Student: The target is MAM domain-containing glycosylphosphatidylinositol anchor protein 1-like, from Ostreidae: MCVLHYYCDFESVTEAGCFLTESHQDEFDWSRHTGGTSSVNTGPSSAIFGSYYKYIETSGNSENNRATLQSTVAFEEKMYCLTLYYHMYGSTIGELIIATQDGIQTPVTHWSMTGDQGNVWHRLPGVSLSLDPHTKVLITAVKGSSLYGDIAIDFVELWPFDCPQ

The starting minibinder is: AIRRLIRRYRRYRRRYQILQERLNFLKQTLNSQNLSDEERRILQEQIRETKRMLRRLRRIIIILAIIIIALIAA

The predicted pose of the binder on its target:
Amino acid sequence: MCVLHYYCDFESVTEAGCFLTESHQDEFDWSRHTGGTSSVNTGPSSAIFGSYYKYIETSGNSENNRATLQSTVAFEEKMYCLTLYYHMYGSTIGELIIATQDGIQTPVTHWSMTGDQGNVWHRLPGVSLSLDPHTKVLITAVKGSSLYGDIAIDFVELWPFDCPQ
Amino acid sequence: AIRRLIRRYRRYRRRYQILQERLNFLKQTLNSQNLSDEERRILQEQIRETKRMLRRLRRIIIILAIIIIALIAA
Repeated sequence: MCVLHYYCDFESVTEAGCFLTESHQDEFDWSRHTGGTSSVNTGPSSAIFGSYYKYIETSGNSENNRATLQSTVAFEEKMYCLTLYYHMYGSTIGELIIATQDGIQTPVTHWSMTGDQGNVWHRLPGVSLSLDPHTKVLITAVKGSSLYGDIAIDFVELWPFDCPQ
Repeated sequence: AIRRLIRRYRRYRRRYQILQERLNFLKQTLNSQNLSDEERRILQEQIRETKRMLRRLRRIIIILAIIIIALIAA
């Protein structure tokens, strides 16, 4: 049996080894970044691991615009556990969504978080996902009402076993 | 100056807390599931790596604490 632990730490410019890529069907893309973001009172001051992370830059985009990362690999038919770290600090934080999509069907949401979570990185403890070779994993950020809504993620991992509990 | 060091100390402590949560997740998974040999090997490697990162962070946190204490005493 081929058992793979997928991860994205965003440390490579080409993002080689990462199992996620930008979806070009949305209004804007996630940005790879280091250090603090450009807006005061939103966004992290540094990555949680290494130097680089992904975030949505909310300036210059409209409310409810979306940026989506989607998986690039064909999964085994089994349970997986997705973990990641997120930073959601600001007065107009929108939404961070983890979903799956079978083919062209409507995505199914498995976890989401809305609003300000304070100026600290958080660990998502685990999202159980039933995947197969036709399923895509989607990570979507939805822009809030102002530029005080940077959403960041780092060190996304997909474990080849179900989440504990 | 000392305020910047305290903020850095707090950031490293937060990072330590988060890695401890990751370690707990990995240990819990190891103990609670029937894993194949390969899955177990992946899990055990990640546990070792997380412990190494925690040791490095602990050293940094201690050094920052010593520096902060020295500056308060000056």

All structures and binding effects here are a model's predictions, plausible but unmeasured.

In the first round, binder Ile18 rests on target Ile48, Tyr85 and Trp121, and binder Leu43 on target Phe161. Which way would I18V with L43I move binding?

Tutor: Upward, by prediction, so this becomes the current lead. Val18 trades Trp121 for target Phe49 and Phe155, Ile43 keeps Phe161, and binder Glu21 gains a hydrogen bond to Tyr85. Smaller valine may nestle better among these rings, though neither mutation can take sole credit.

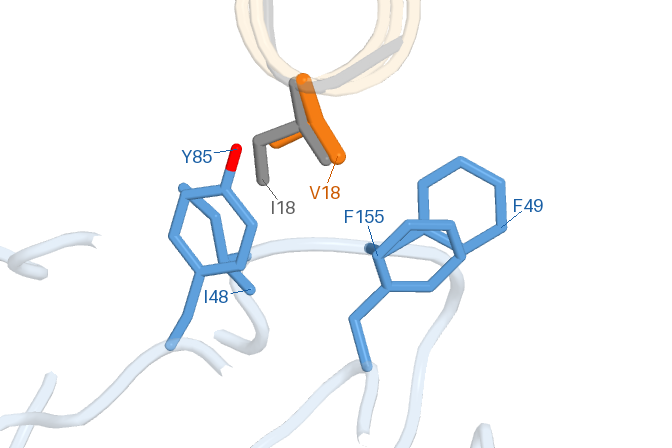
I18V by target Ile48, Phe49, Tyr85 and Phe155, with the old side chain gray, the new orange and target residues blue. Only one of the repeated predictions is pictured each time, with dashes for its possible hydrogen bonds; a bond that most other predictions lack is treated as absent in the text.

Student: Binder Gln28 lies against target Pro164, while Ile42 grazes target Val3 and Pro160. Does Q28Y with I42W enhance binding?

Tutor: No, predicted binding drops sharply. Tyr28 adds target Gln165 and Trp42 meets target Val3 and His5, but binder Glu39 loses its salt bridge to target Lys78. The added bulk may unsettle this end of the interface.

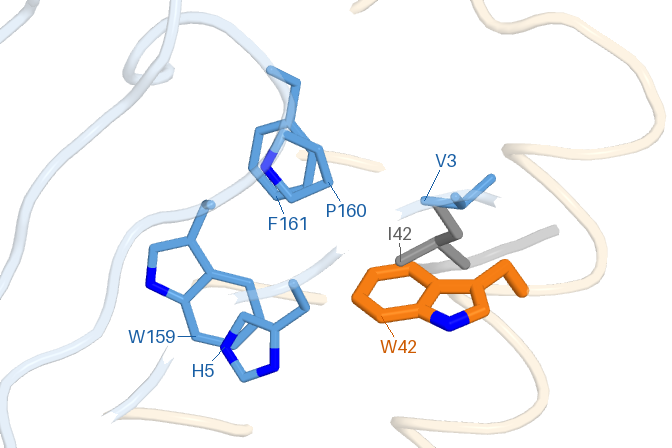
I42W near target Val3, His5 and Pro160.

Student: Would E39D, which shortens that binder partner of target Lys78, beat the current lead?

Tutor: Probably not; they come out about even. Asp39 keeps the salt bridge, suggesting that either acid can reach the lysine.

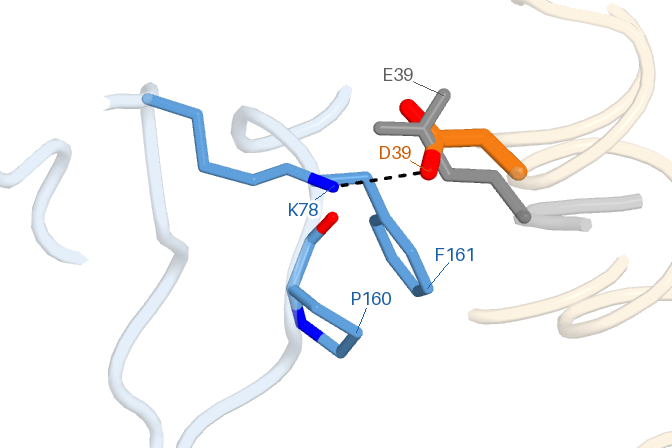
E39D beside target Lys78, Pro160 and Phe161.

Student: Binder Glu21 hydrogen-bonds to target Tyr85 and touches Arg123. Where would E21R take binding, paired with I42V at the light contact with target Val3 and Pro160?

Tutor: Far downward, the model says. Val42 sits against both neighbors, but Arg21 loses the hydrogen bond and only brushes Tyr85. A positive charge near target Arg123 is a plausible cause, though the two effects can't be separated.

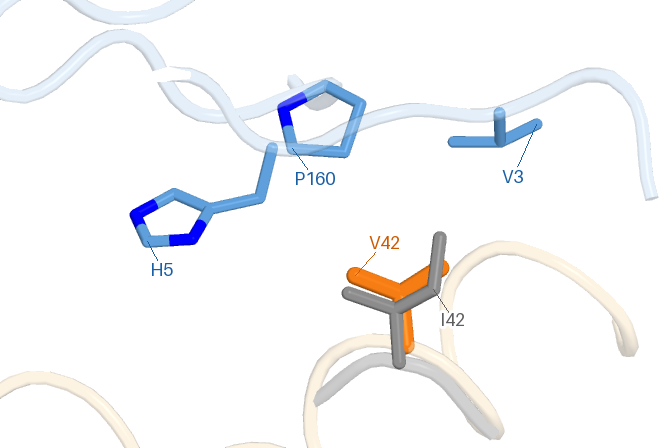
I42V near target Val3, His5 and Pro160.

Student: Binder Met53 hardly reaches target Phe49. Does M53F strengthen binding?

Tutor: No, predicted binding is essentially unaltered. Phe53 finds no lasting contact, so this position seems peripheral.

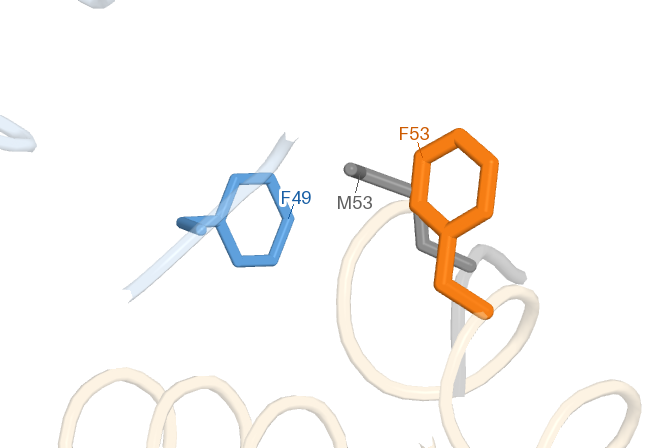
M53F and target Phe49.

Student: Binder Leu26 leans on target Trp159, and Glu39 still pairs with target Lys78. If built, would L26I with E39D outdo the current lead?

Tutor: Probably not; it would fall short, although both contacts survive. Since E39D alone is neutral, suspicion falls on Ile26, whose branching near the backbone may suit the helix or the tryptophan less well.

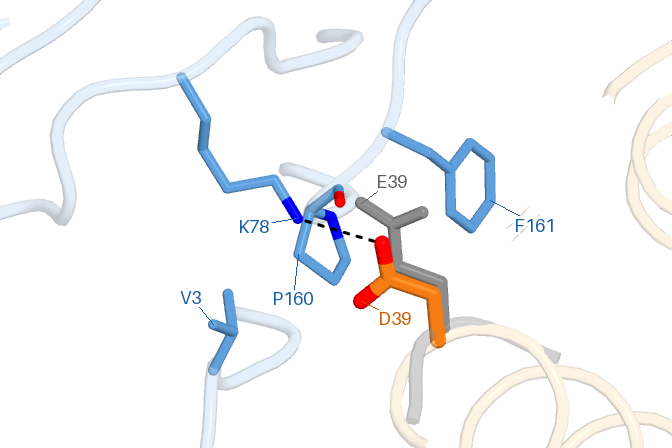
E39D among target Val3, Lys78, Pro160 and Phe161.

Student: Binder Arg14 lies on target Ile48, and loop residue Leu35 skims target Phe161. How would R14W with L35F shift binding?

Tutor: Steeply downward, in the prediction. Trp14 moves to target Val120 and Trp121, and Phe35 settles on Phe161. However, binder Val18 loses target Phe49 and Phe155, and binder Glu21 its hydrogen bond. The new contacts may come at the expense of more central ones.

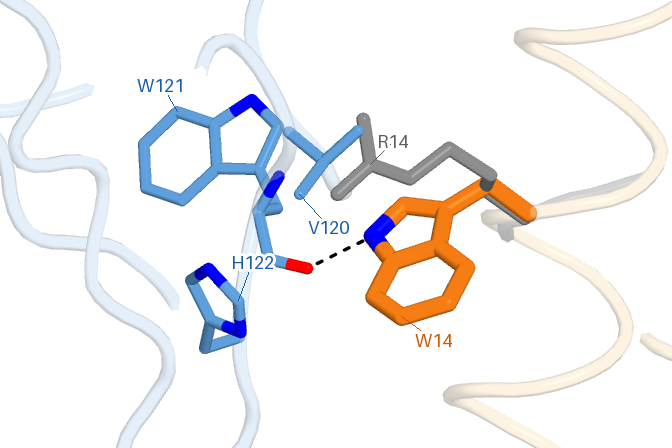
R14W near target Val120, Trp121 and His122.

Student: Binder Arg22 forms a salt bridge with target Glu157 and touches Phe155 and Trp159, while binder Glu39 pairs with target Lys78. Does R22E with E39K improve binding?

Tutor: No, it is predicted to be far weaker, and the model cannot place the binder reliably. Both salt bridges would become pairs of like charges, which presumably repel.

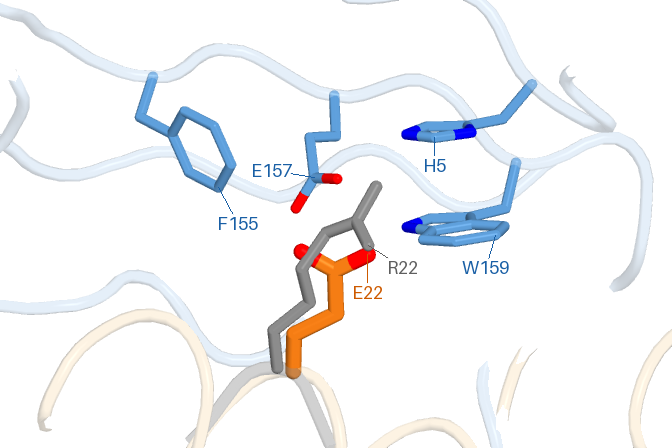
R22E with target His5, Phe155, Glu157 and Trp159.

Student: Binder Arg15 rests against target Phe49. Would R15N surpass the current lead?

Tutor: Most likely, yes, and it is carried forward. Asn15 keeps Phe49 and adds a hydrogen bond to the backbone of target Gly50, which binder Arg11 now touches too. A short polar side chain seems well matched to this loop's exposed backbone.

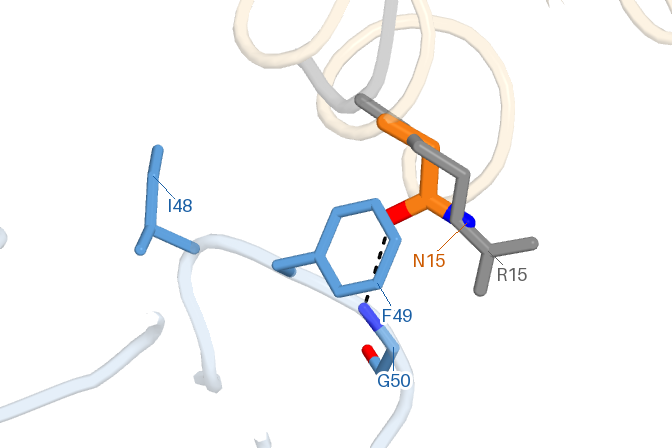
R15N beside target Ile48, Phe49 and Gly50.

Student: Back to the binder's salt bridges, Arg22 with target Glu157 and Glu39 with target Lys78. In what direction would R22Y with E39L send binding?

Tutor: Well downward, as modelled. Tyr22 hydrogen-bonds to Glu157 amid target aromatics, and Leu39 meets target Trp159, Pro160 and Phe161. But the binder shifts, and its Asn15 leaves target Phe49. Extra packing apparently cannot replace the charge pairs.

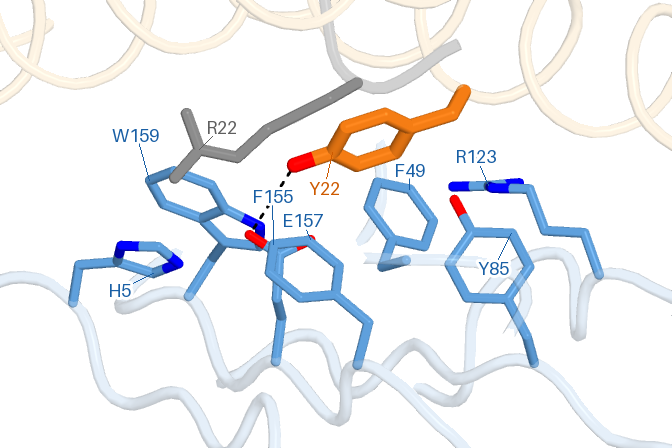
R22Y among target Phe49, Tyr85, Phe155, Glu157 and Trp159.

Student: Binder Arg14 now hydrogen-bonds to target Ser46 and the Ala47 backbone and touches Ile48, while Glu21 engages target Tyr85 and Arg123. Does R14Y with E21G enhance binding?

Tutor: No, expected binding falls a long way. Tyr14 has no stable partner, and Gly21 scarcely reaches Arg123. The lost hydrogen bonds probably matter, and glycine may also loosen the helix.

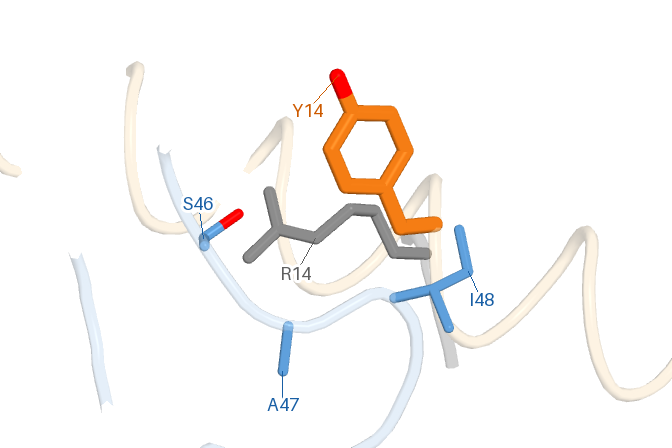
R14Y near target Ser46, Ala47 and Ile48.

Student: Suppose R22Y comes with E39Q, again replacing the binder's partners for target Glu157 and Lys78. Would that beat the current lead?

Tutor: Probably not; it would fall far short, with no dependable placement on the target. Glutamine keeps glutamate's shape without its charge, so charge looks important, though these two positions always lose their original charges together here or alongside another mutation.

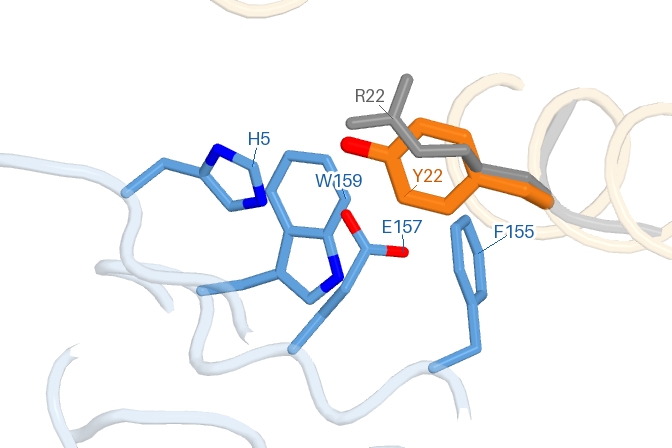
R22Y, laid onto the earlier design's pose, by target His5, Phe155, Glu157 and Trp159.

Student: Binder Asn15 contacts target Phe49 and Gly50, and Val18 sits among target Ile48, Phe49, Tyr85 and Phe155. Which way does binding go with N15W and V18W?

Tutor: Strongly downward, by prediction. Trp15 keeps Phe49 but bonds to the Ile48 backbone instead of Gly50. Trp18 gives up Phe49 and Phe155 for target Trp121, much like the original isoleucine. This area seems to prefer small side chains.

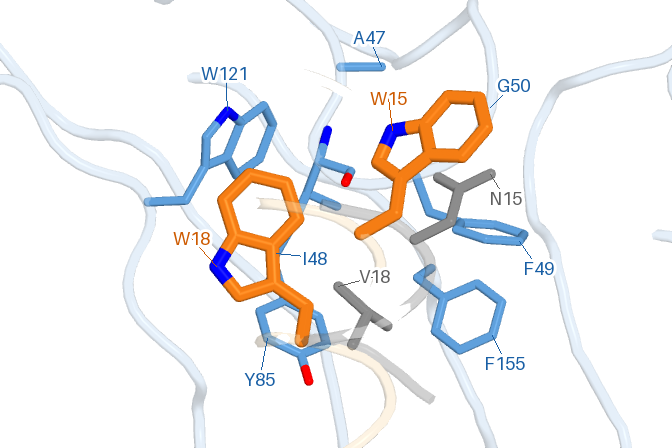
N15W and V18W near target Ile48, Phe49, Gly50, Tyr85 and Trp121.

Student: Binder Arg11 lies against target Gly50. Does R11Q help binding?

Tutor: No, the computed loss is large. Gln11 hydrogen-bonds to target Ser45, while binder Arg14 and Asn15 lose their bonds to the target's backbone. The cost may come from that rearrangement more than from glutamine itself.

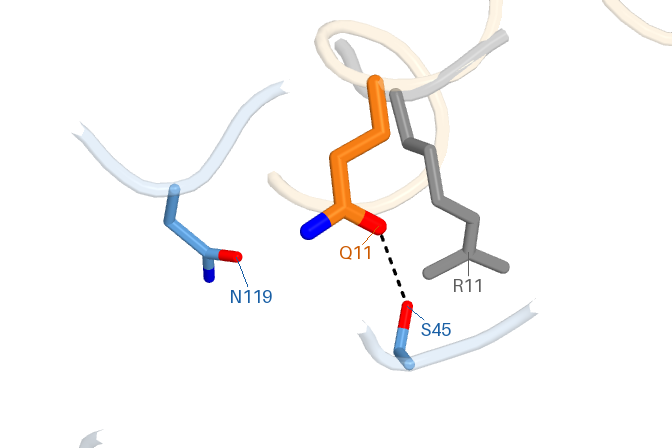
R11Q near target Ser45 and Asn119.

Student: Binder Glu39 pairs with target Lys78, and Ile42 now sits on target Pro160. Would E39V with I42R overtake the current lead?

Tutor: Probably not; it is expected to trail. Val39 touches target Phe161, and Arg42 reaches target Leu4, His5 and Trp159, hydrogen-bonding to the histidine. The salt bridge is gone and the binder shifts, which plausibly outweighs these gains.

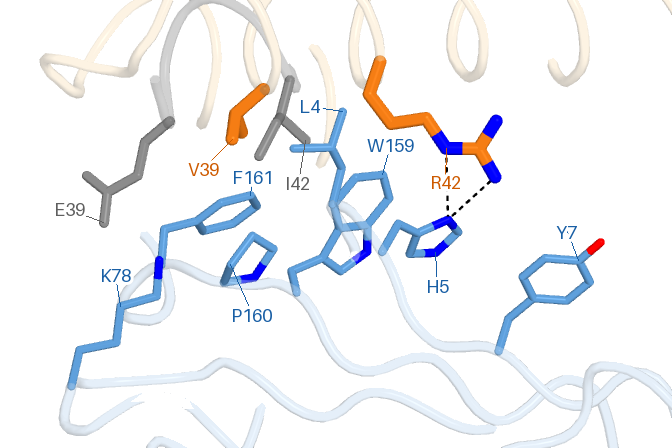
E39V and I42R near target Leu4, His5, Lys78, Trp159 and Phe161.

Student: And I42F alone, replacing the binder's isoleucine on target Pro160: up, down or neither?

Tutor: Down, according to the model. Phe42 turns to target Leu4 and His5, and binder Glu39 loses its salt bridge. Isoleucine's compact shape may simply fit this edge better.

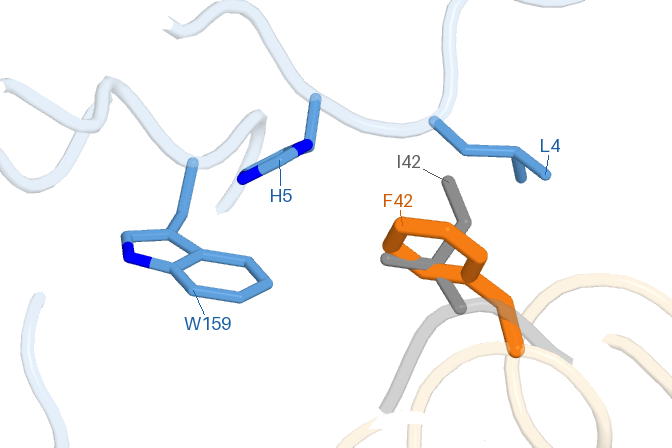
I42F beside target Leu4, His5 and Trp159.

Student: Binder Gln17 has no regular partner, while loop residue Gln33 hydrogen-bonds to the backbone of target Asp162 and Cys163 and touches Pro164. Does Q17R with Q33S enhance binding?

Tutor: Yes, predicted binding improves, and the pair joins the current lead. Arg17 only grazes target Ile48, and Ser33 makes no consistent contact. The contacts don't explain the gain, but Gln33's hydrogen bonds appear dispensable.

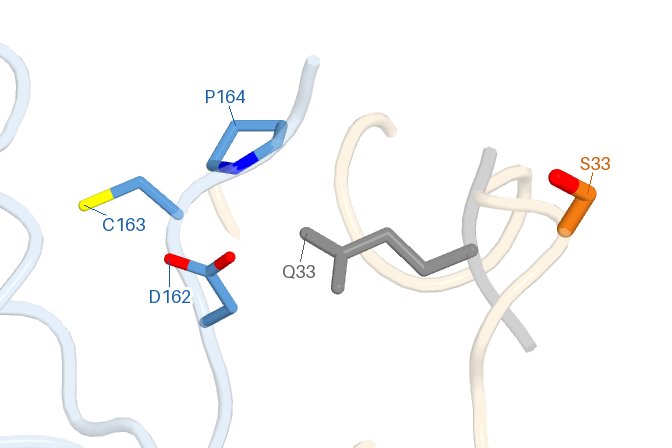
Q33S near target Asp162, Cys163 and Pro164.

Student: Binder Arg11 still touches target Gly50, and Leu19 rests on target Phe49. Would R11Q with L19Y beat this lead?

Tutor: Probably not; they'd be roughly level. Tyr19 keeps Phe49, and this time Gln11 stays on Gly50, hydrogen-bonding to its backbone and to target Ser51. Glutamine's effect seems to depend on the rest of the binder.

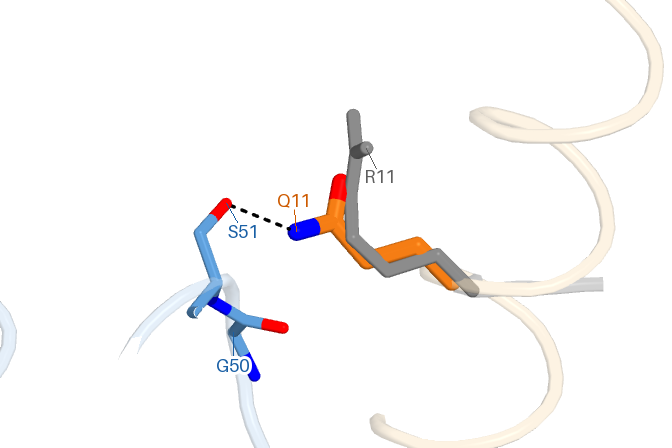
R11Q beside target Gly50 and Ser51.

Student: What if R11Q, at that same Gly50 contact, comes with I42F, where the binder's isoleucine now touches target Leu4 and Pro160? Where does binding move?

Tutor: Downward, in the prediction. Gln11 repeats its bonds to Gly50 and Ser51, while Phe42 spreads over target Val3, Trp159, Pro160 and Phe161. Phenylalanine is the likelier cause, since it also sets back an earlier lead by itself.

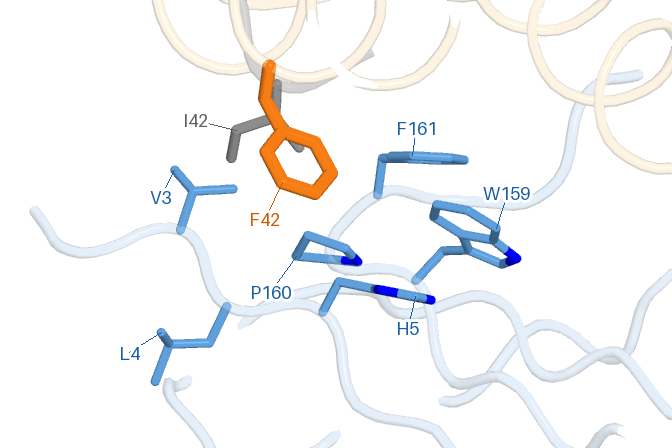
I42F among target Val3, Trp159, Pro160 and Phe161.

Student: Which design comes out best overall?

Tutor: The one carrying R15N, Q17R, I18V, Q33S and L43I, predicted to bind far better than the start, with a confidently modelled interface: AIRRLIRRYRRYRRNYRVLQERLNFLKQTLNSSNLSDEERRIIQEQIRETKRMLRRLRRIIIILAIIIIALIAA

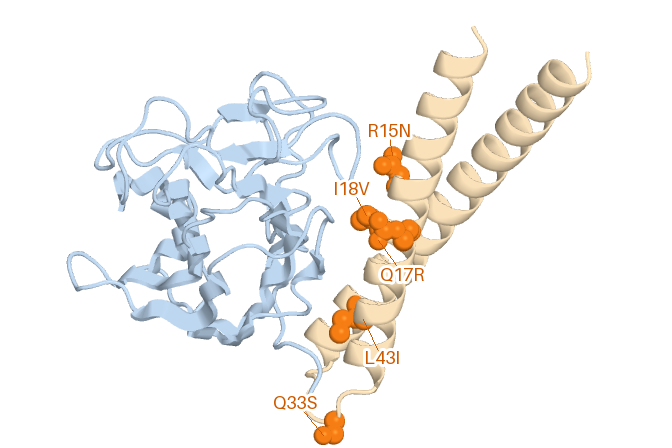
The final complex, target pale blue and binder pale orange, with side chains that differ from the start as orange spheres.

Student: So what does this target want from a binder?

Tutor: The predictions favor a first helix with compact side chains facing the target's Ile48 to Gly50 loop: polar Asn15 to bond with the backbone, and hydrophobic Val18 among the aromatics. Binder Arg11 and Arg14 also contact this stretch and are safest kept.

They favor matched charges too: binder Arg22 for target Glu157, an acid at 39 for target Lys78, and Glu21 by target Tyr85 and Arg123. That evidence comes mostly from paired mutations.

Hydrophobic packing completes the modelled interface, with binder Leu26 on target Trp159, Ile42 on Leu4 and Pro160, and Ile43 on Phe161. Binder Phe25, never varied, spans target Cys81, Thr83, Trp159, Phe161 and Pro164.

The predictions argue against removing or reversing those charges, replacing Ile42, or putting large aromatics at binder positions 14, 15 and 18. An added contact is of little use if it displaces those already holding the binder in place.